Designing a minibinder against thioredoxin domain-containing protein 17

The target is thioredoxin domain-containing protein 17 from Parachela, a member of the thioredoxin fold family.

Target sequence: MTLDGTSESPSHQVHSHHSAMASPTHLHKASSVFEFRAWGQECHSRIPKFFGYFYGNEDPTTGRSWCPDCVIAEPIIKEALKHAPDGTQMIRTAVGNRDEWKNPENEWRRELKLKCIPTLIKFVEGREVDRLEELDCASPDRVSEFLQDC

The starting binder has 67 residues: PPPSPARLPEFYFQAGRLEYLYRKLFVAGRAKTKKDRERARRILAAQARIAVRRLLGLDDDDWFSSQ

Here is the predicted structure of the unmutated complex.
């Protein structure tokens, strides 16, 4: 099943009265470092804590990442978000197709020292404080604990 | 080159996904300790539940639909 219901526009982030009150999680989508940093600034201004989830691009027809580890992790991340504390902020971040990710000059490898995907990163007070990588992102216990931790 | 996942019956996609994960956790990952094997089994169980939901058409995957 595809995730095509996700919106990336900052305008939806203004949160209509109904969306903001009904949504326990503020979910954003980025596909560039510029977009990620813009959403990060907005998340930080609301509450100085947010998560970045980094994965390989999804096929628009199937909704599936080219990265098998990301196919495995994404439902676990999604389910854990349903139980995360109210007001949790996450930026879902597509890091590129397979060729773009294999390129050592990929901007995510340079900008966030991203070594692998999937990766989940916690930011507090504008700084990265922890990350989960690869199959840790497929562990329900590890992901739930990570998202609930302060 | 193998066919894209979108061209496979959903059953074969889920079976392939679970087989890939099993090999990664128990063969290549070398789950050697009791703790590692328990963690690996929990990961597989969670993924098997996902596979069952997808095969039964019970999958609610919209990131925003939880409202």
């Amino acid at each position: 099943m595809t995730l095509d219901g996700t919106s990336e526009s900052p305008s939806h982030q203004v949160h209509s009265h109904h969306s903001a009150m009904a949504s326990p999680t503020h979910l954003h989508k980025a596909s560039s470092v510029f977009e990620f940093r813009a959403w990060g600034q907005e998340c930080h201004s609301r509450i100085p804590k947010f998560f970045g989830y980094f994965y390989g691009n999804e096929d628009p027809t199937t909704g599936r990442s080219w990265c098998p580890d990301c196919v495995i992790a994404e439902p676990i991340i999604k389910e854990a978000l349903k139980h995360a504390p109210d007001g949790t902020q996450m930026i879902r971040t597509a890091v590129g197709n397979r060729d773009e990710w294999k390129n050592p000059e990929n901007e995510w490898r340079r900008e966030l020292k991203l070594k692998c995907i999937p990766t989940l990163i916690k930011f507090v007070e504008g700084r990265e404080v922890d990350r989960l990588e690869e199959l840790d992102c497929a562990s329900p216990d590890r992901v739930s604990e990570f998202l609930q931790d302060c | 080159p193998p066919p894209s996942p979108a061209r496979l019956p959903e059953f074969y996609f889920q079976a392939g996904r679970l087989e890939y994960l099993y090999r990664k956790l128990f063969v290549a990952g070398r789950a050697k300790t009791k703790k590692d094997r328990e963690r690996a089994r929990r990961i597989l169980a969670a993924q098997a539940r996902i596979a069952v939901r997808r095969l039964l058409g019970l999958d609610d995957d919209d990131w925003f639909s939880s409202q």

The site centres on the target's helical stretch from P68 to K82, flanked by loop residue R64, strand residues L27, Y53 and R92, and the segment from L135 to R142. The binder meets it with two helices and a C-terminal tail. All structures and binding effects here are inferred by computation, not observed in experiments. Each mutant is made from the best design so far, the incumbent, and compared with it. Residues belong to the binder unless marked as the target's.

Mutant 1. With Y20->E in helix 1 and F64->L in the tail, predicted affinity decreases sharply. No reliable pose emerges. Y20 lies against target P68, D69 and I72 and hydrogen-bonds to D69, so glutamate would replace a ring with a negative charge beside another. That is a plausible cause, though F64, which has no stable contact, changes too.

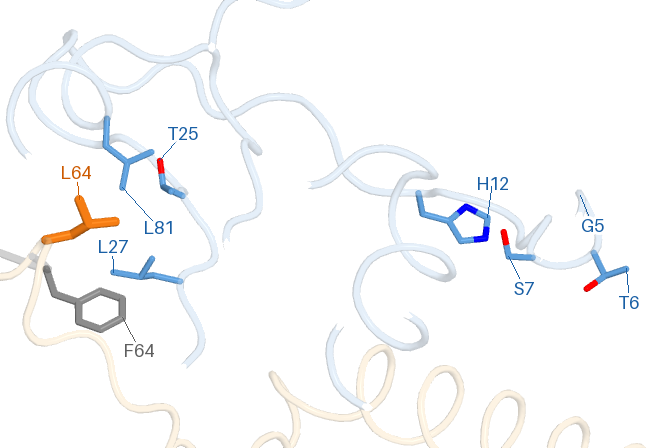
F64->L near target T25, L27 and L81, with the old side chain gray, the new one orange and target residues blue. The close-ups each come from a single predicted structure, whose polar contacts are dashed; the description keeps to bonds found in a majority of the models.

Mutant 2. L21->Y in helix 1, paired with F64->L, brings a large decrease in predicted affinity. The binder cannot be placed with confidence. L21 rests on target I72, where tyrosine may be too bulky. Both mutants so far share F64->L, however, so the tail could equally be responsible.

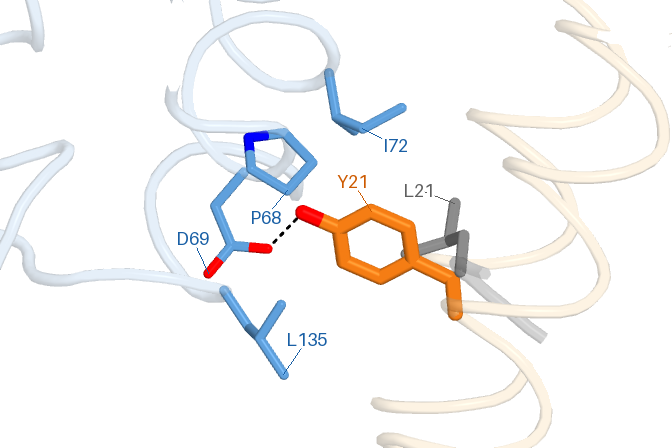
L21->Y beside target P68, D69, I72 and L135.

Mutant 3. Q47->E and R54->K, both in helix 2, leave predicted affinity about the same, and the incumbent stays. Q47 touches target I72 and hydrogen-bonds to its backbone. Glutamate loses that bond but lies against target I72 and I76. K54 comes close to the like charge of target K78, where R54 had no lasting contact, and W63 reaches target Y53. The gains and losses may cancel.

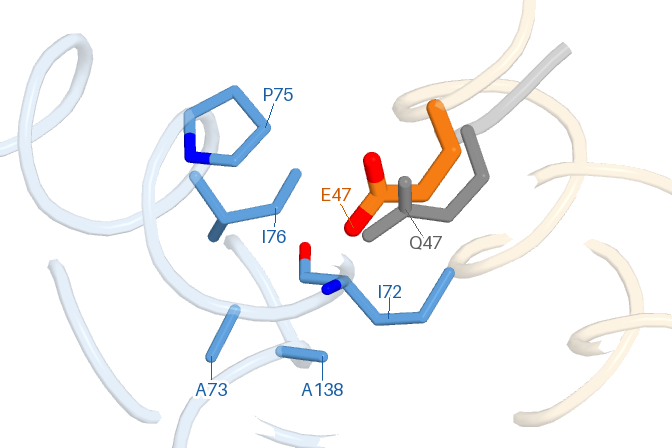
Q47->E among target I72, P75 and I76.

Mutant 4. Combining K24->R in helix 1 with I43->K in helix 2 decreases predicted affinity steeply. The pose becomes uncertain. In the incumbent, K24 forms a salt bridge with target D69 and touches target L135, while I43 covers target A138 and S139. Arginine preserves the charge, so the lysine placed on a small, uncharged patch is the likelier problem, though neither swap is isolated.

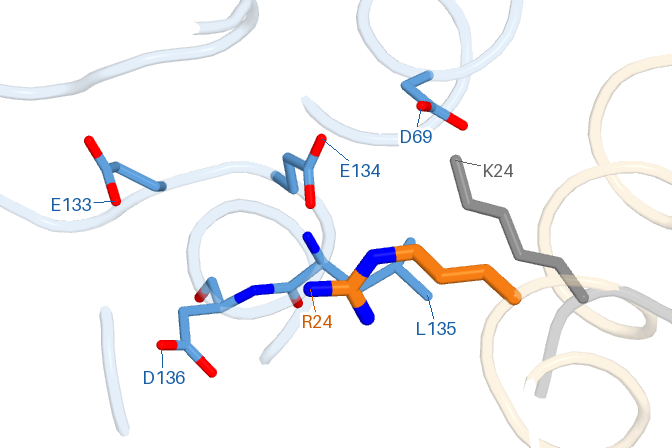
K24->R overlaid on the incumbent's pose, near target D69, E134 and L135.

Mutant 5. With Q14->R in helix 1 and F64->W in the tail, predicted affinity increases greatly, making this the new incumbent. Neither old residue held a steady contact. In a shifted pose, R14 hydrogen-bonds to the backbone of target V71, and W64 settles among target L27, Y53, E74, I77, K78, L81, M90 and R92, hydrogen-bonding to E74. W63 occupied much of this pocket before. Tryptophan suits it, offering a broad nonpolar face and an NH donor that phenylalanine lacks, but the gain belongs to the pair of swaps.

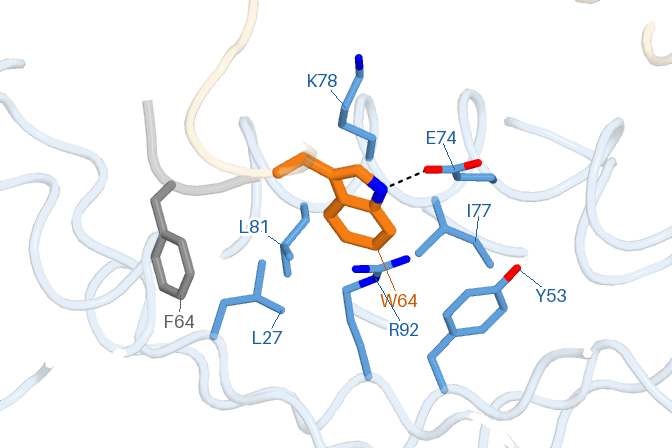
F64->W, with the two designs superposed, among target L27, Y53, E74, K78, L81 and R92.

Mutant 6. Y20->K in helix 1 and Q67->E at the C-terminus cause a large decrease in predicted affinity. No convincing complex forms. Q67 only grazes target K29, which points suspicion at Y20. Lysine could in principle pair with target D69, but would poorly replace the ring lying over target P68 and I72.

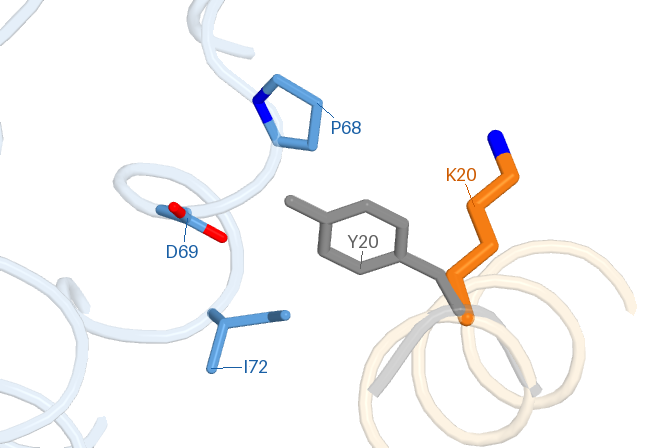
Y20->K overlaid on the incumbent's pose, beside target P68, D69 and I72.

Mutant 7. Predicted affinity decreases heavily with F13->I in helix 1 and S66->W in the tail. F13 spans target R64 and V71, whereas isoleucine reaches only R64. Position 66 makes no steady contact before or after, and R17 picks up target I72. The lost aromatic surface may matter, though the contacts change little for so large a drop.

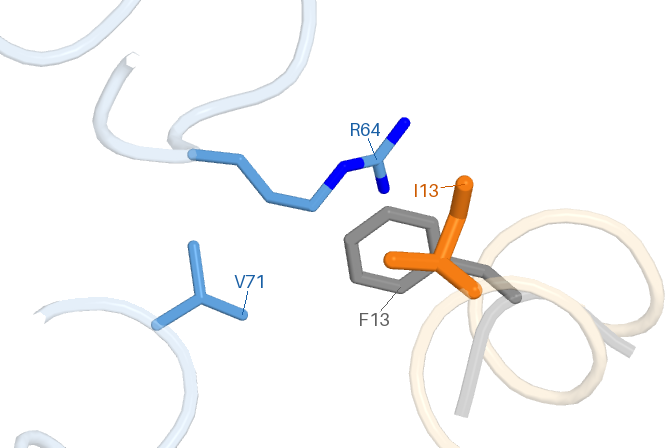
F13->I next to target R64 and V71.

Mutant 8. Y20->I in helix 1, together with the tail reversion W64->F, decreases predicted affinity sharply. There is no dependable pose. Isoleucine cannot make tyrosine's hydrogen bond to target D69, and phenylalanine cannot make tryptophan's to target E74. Both are also smaller than what they replace, so either could account for the result.

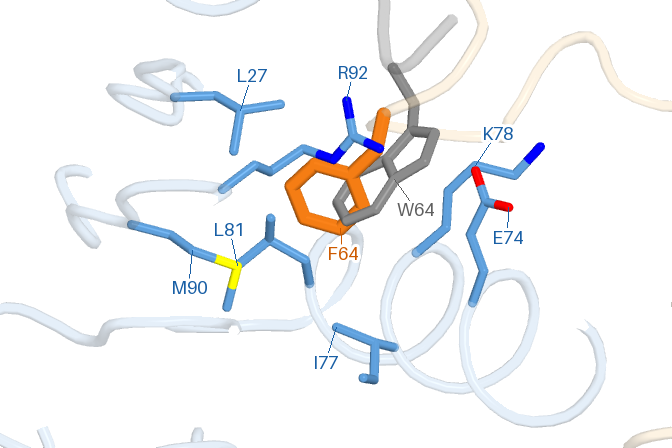
W64->F overlaid on the incumbent's pose, among target L27, E74, K78, L81 and R92.

Mutant 9. E10->D in helix 1 and I43->M in helix 2 increase predicted affinity, and both are carried forward. D10 keeps the salt bridge to target R64. M43 still covers target A138 and S139 and extends to L135, as a longer, flexible side chain can. R39 gains target S139, while L25 and A46 lose their contacts and R14 its hydrogen bond. Methionine's reach is an attractive explanation, but it is not tested alone.

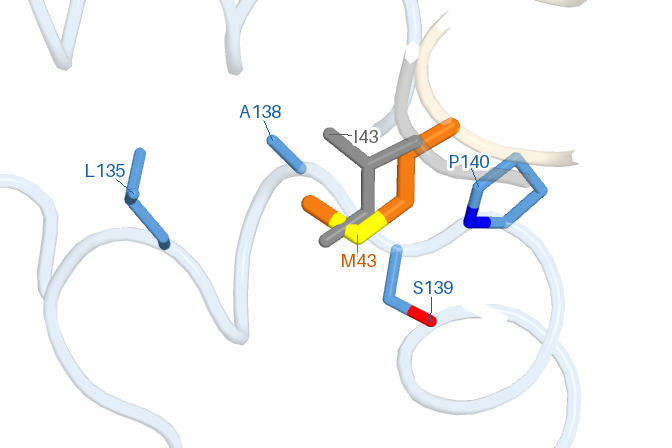
I43->M beside target L135, A138, S139 and P140.

Mutant 10. For R39->V in helix 2 with S65->H in the tail, predicted affinity decreases substantially. R39 lies along target S139 and R142, despite sharing the latter's charge; valine removes that repulsion but hardly reaches S139. H65 gives up serine's backbone hydrogen bond to target K29, and W64 loses one to target R92, although D60 gains one to target K78. Both regions may contribute to the drop.

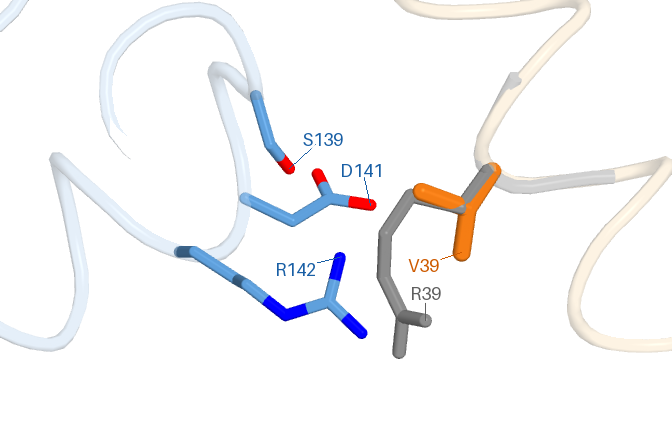
R39->V near target S139, D141 and R142.

Mutant 11. Y12->A and R17->M, both in helix 1, produce a steep decrease in predicted affinity. The binder finds no trustworthy placement. R17 leans on target V71, a contact methionine could plausibly keep. Y12 has no stable target contact, so any cost of removing it might lie in the binder's own fold. The contacts do not settle this.

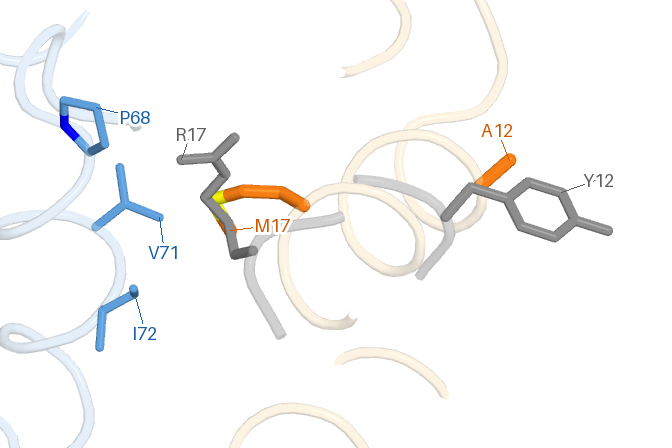
R17->M and Y12->A overlaid on the incumbent's pose, with target P68, V71 and I72.

Mutant 12. When F13->V joins R17->M in helix 1, predicted affinity decreases by a wide margin. The pose is again unresolved. Both original residues touch target V71, and F13 also covers target R64. Valine is probably too short to span them, as isoleucine was, but the methionine cannot be excluded as a cause.

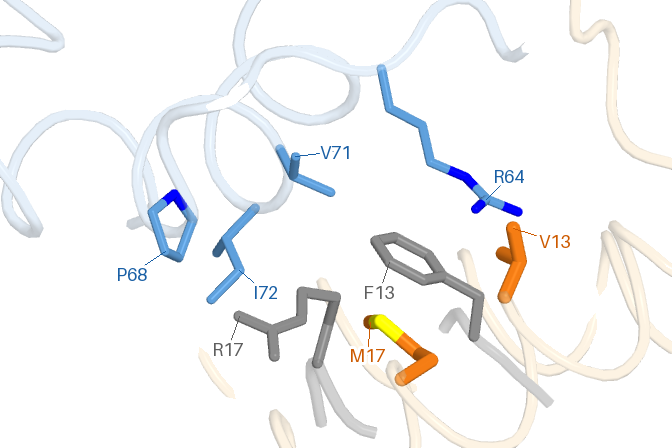
F13->V and R17->M overlaid on the incumbent's pose, near target R64, V71 and I72.

Mutant 13. F13->V with K24->R, also in helix 1, gives a large decrease in predicted affinity. R24 retains lysine's salt bridge to target D69 and its contact with target L135, while V13 holds target R64 but loses V71. The pose shifts, costing R39 its contact with target S139 and W64 its backbone bond to target R92. The shortened position 13 looks the more likely cause.

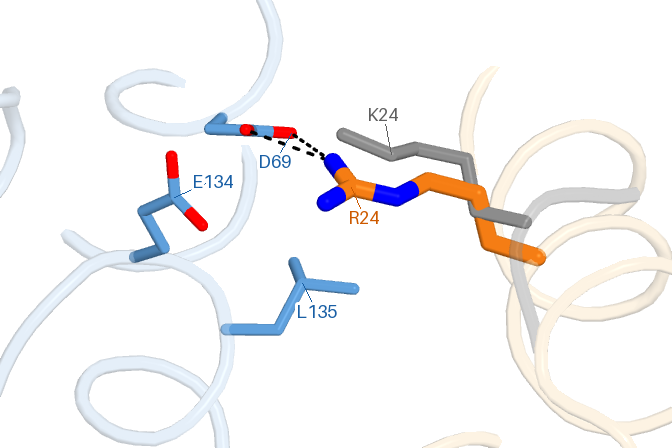
K24->R beside target D69, E134 and L135.

Mutant 14. Swapping I50->F in helix 2 and W63->Q in the tail decreases predicted affinity severely. No pose is well supported. I50 sits against target P75, and W63 now covers target L27, K78, L81 and K82. Glutamine offers little nonpolar surface for those leucines and lysine stems, and phenylalanine may crowd the proline.

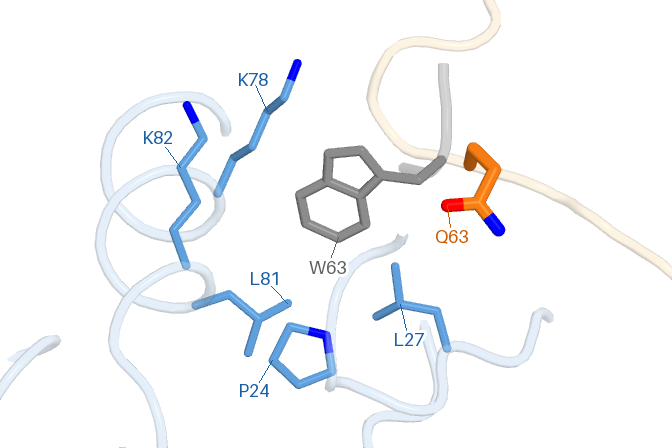
W63->Q near target L27, K78, L81 and K82.

Mutant 15. The helix 1 swaps D10->E and F13->G lead to a large decrease in predicted affinity. The docking is uncertain. Glutamate at position 10 paired with target R64 in earlier designs, so glycine is the stronger suspect. It removes the ring from target R64 and V71 and tends to destabilize helices.

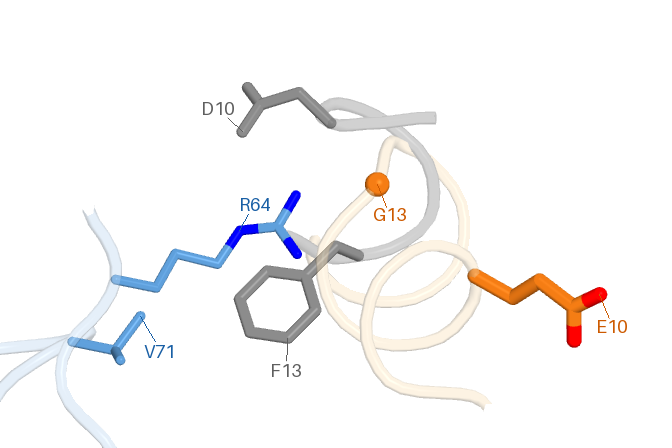
F13->G and D10->E overlaid on the incumbent's pose, by target R64 and V71.

Mutant 16. With D10->N in helix 1 and Q67->N at the C-terminus, predicted affinity decreases greatly. Neutral N10 merely brushes target R64, and N67 loses glutamine's faint contacts with target L27 and K29. Elsewhere R14, A46 and D60 gain contacts while R39, W63 and W64 lose some. Since asparagine nearly matches aspartate in shape, the missing salt bridge is a reasonable explanation.

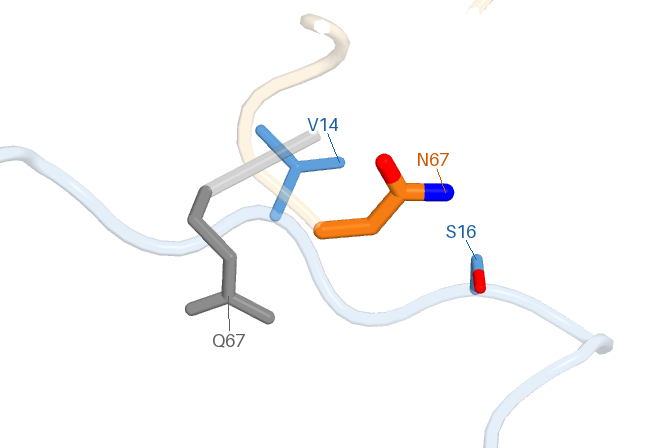
Q67->N, with the two designs superposed, near target V14 and S16.

Mutant 17. R17->M and A28->G, both in helix 1, increase predicted affinity, and this mutant becomes the incumbent. M17 keeps target V71 and adds I72, a good match of nonpolar side chains. Position 28 has no steady contact either way, though glycine could act through the fold. Because R17->M also appears in mutants 11 and 12, their losses probably stem from its partners, Y12->A and F13->V.

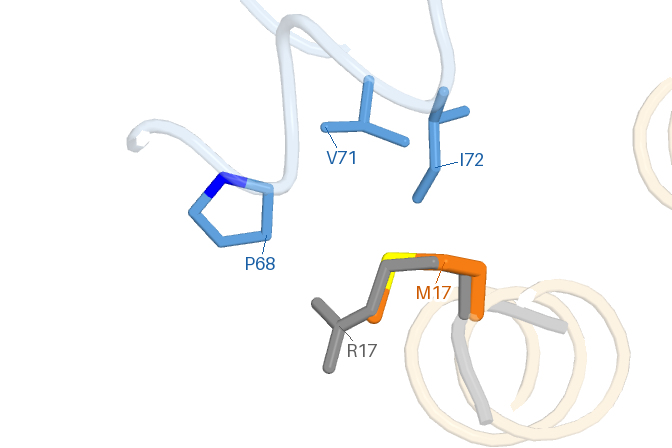
R17->M beside target P68, V71 and I72.

Mutant 18. M43->D in helix 2 and S66->Y in the tail leave predicted affinity essentially unchanged, so neither is kept. Aspartate gives up target L135 and A138 but hydrogen-bonds to target S139, and Y66 finds no stable partner. R30 gains a salt bridge to target D136, and A46 and I50 add contacts, perhaps compensating. Position 43 therefore need not be hydrophobic.

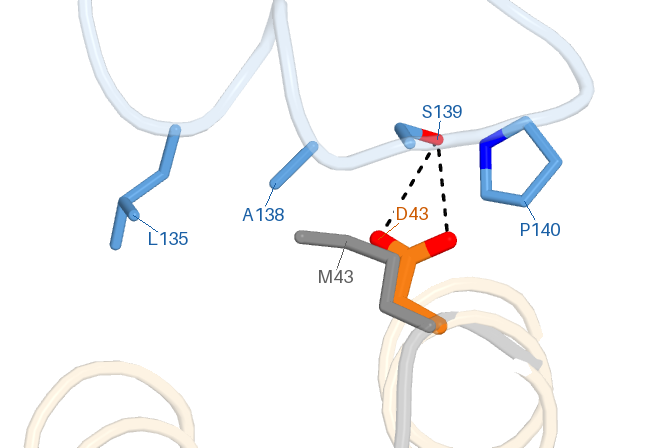
M43->D among target L135, A138, S139 and P140.

Mutant 19. L21->I in helix 1 and Q47->V in helix 2 decrease predicted affinity sharply. L21 bridges target I72 and L135, but isoleucine keeps only I72. V47 loses glutamine's bond to the target I72 backbone and scarcely reaches I72 or I76. Mutant 3 tolerated losing that bond, so poorer packing by these beta-branched residues seems the better explanation.

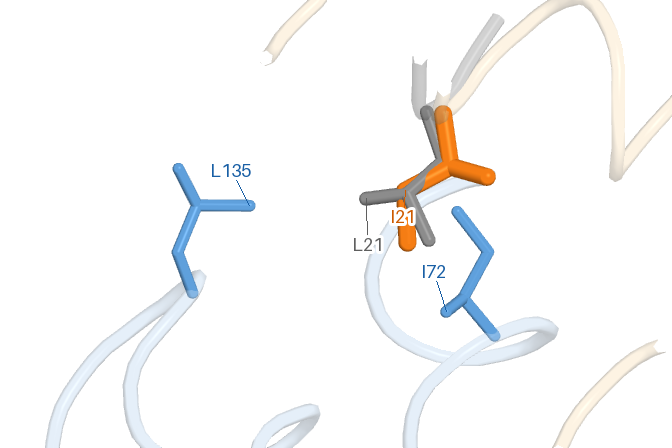
L21->I next to target I72 and L135.

The best design is mutant 17, which carries E10->D, Q14->R, R17->M, A28->G, I43->M and F64->W. Its predicted affinity is far above the starting binder's, and its interface is modelled with confidence.

Final sequence: PPPSPARLPDFYFRAGMLEYLYRKLFVGGRAKTKKDRERARRMLAAQARIAVRRLLGLDDDDWWSSQ

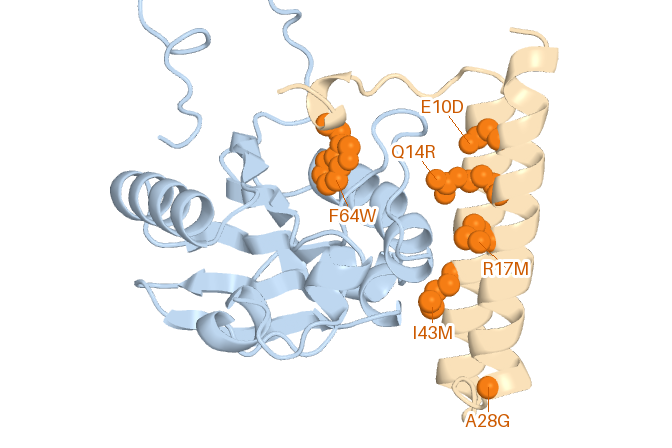
The final complex, with the target pale blue, the binder pale orange and side chains that differ from the start as orange spheres.

With swaps made only in pairs, preferences at single positions remain inferences. On helix 1, the predictions favor an acid at 10 for target R64, phenylalanine at 13 across target R64 and V71, and methionine at 17 and leucine at 21 around target I72. They also favor Y20 and K24 engaging target D69.

On helix 2, they favor long side chains at 39 and 47, and isoleucine at 50 against target P75. Position 43 accommodates methionine over target L135 to S139, or aspartate bonding to S139. R42 pairs with target D141, though it is never varied. In the tail, the predictions favor W63 over target L27 and L81, and W64 in the pocket beside target E74.

They argue against shrinking the aromatics at 12, 13, 20, 63 and 64, putting a charge at 20, neutralizing 10, placing lysine at 43, or using beta-branched residues at 21, 39 and 47.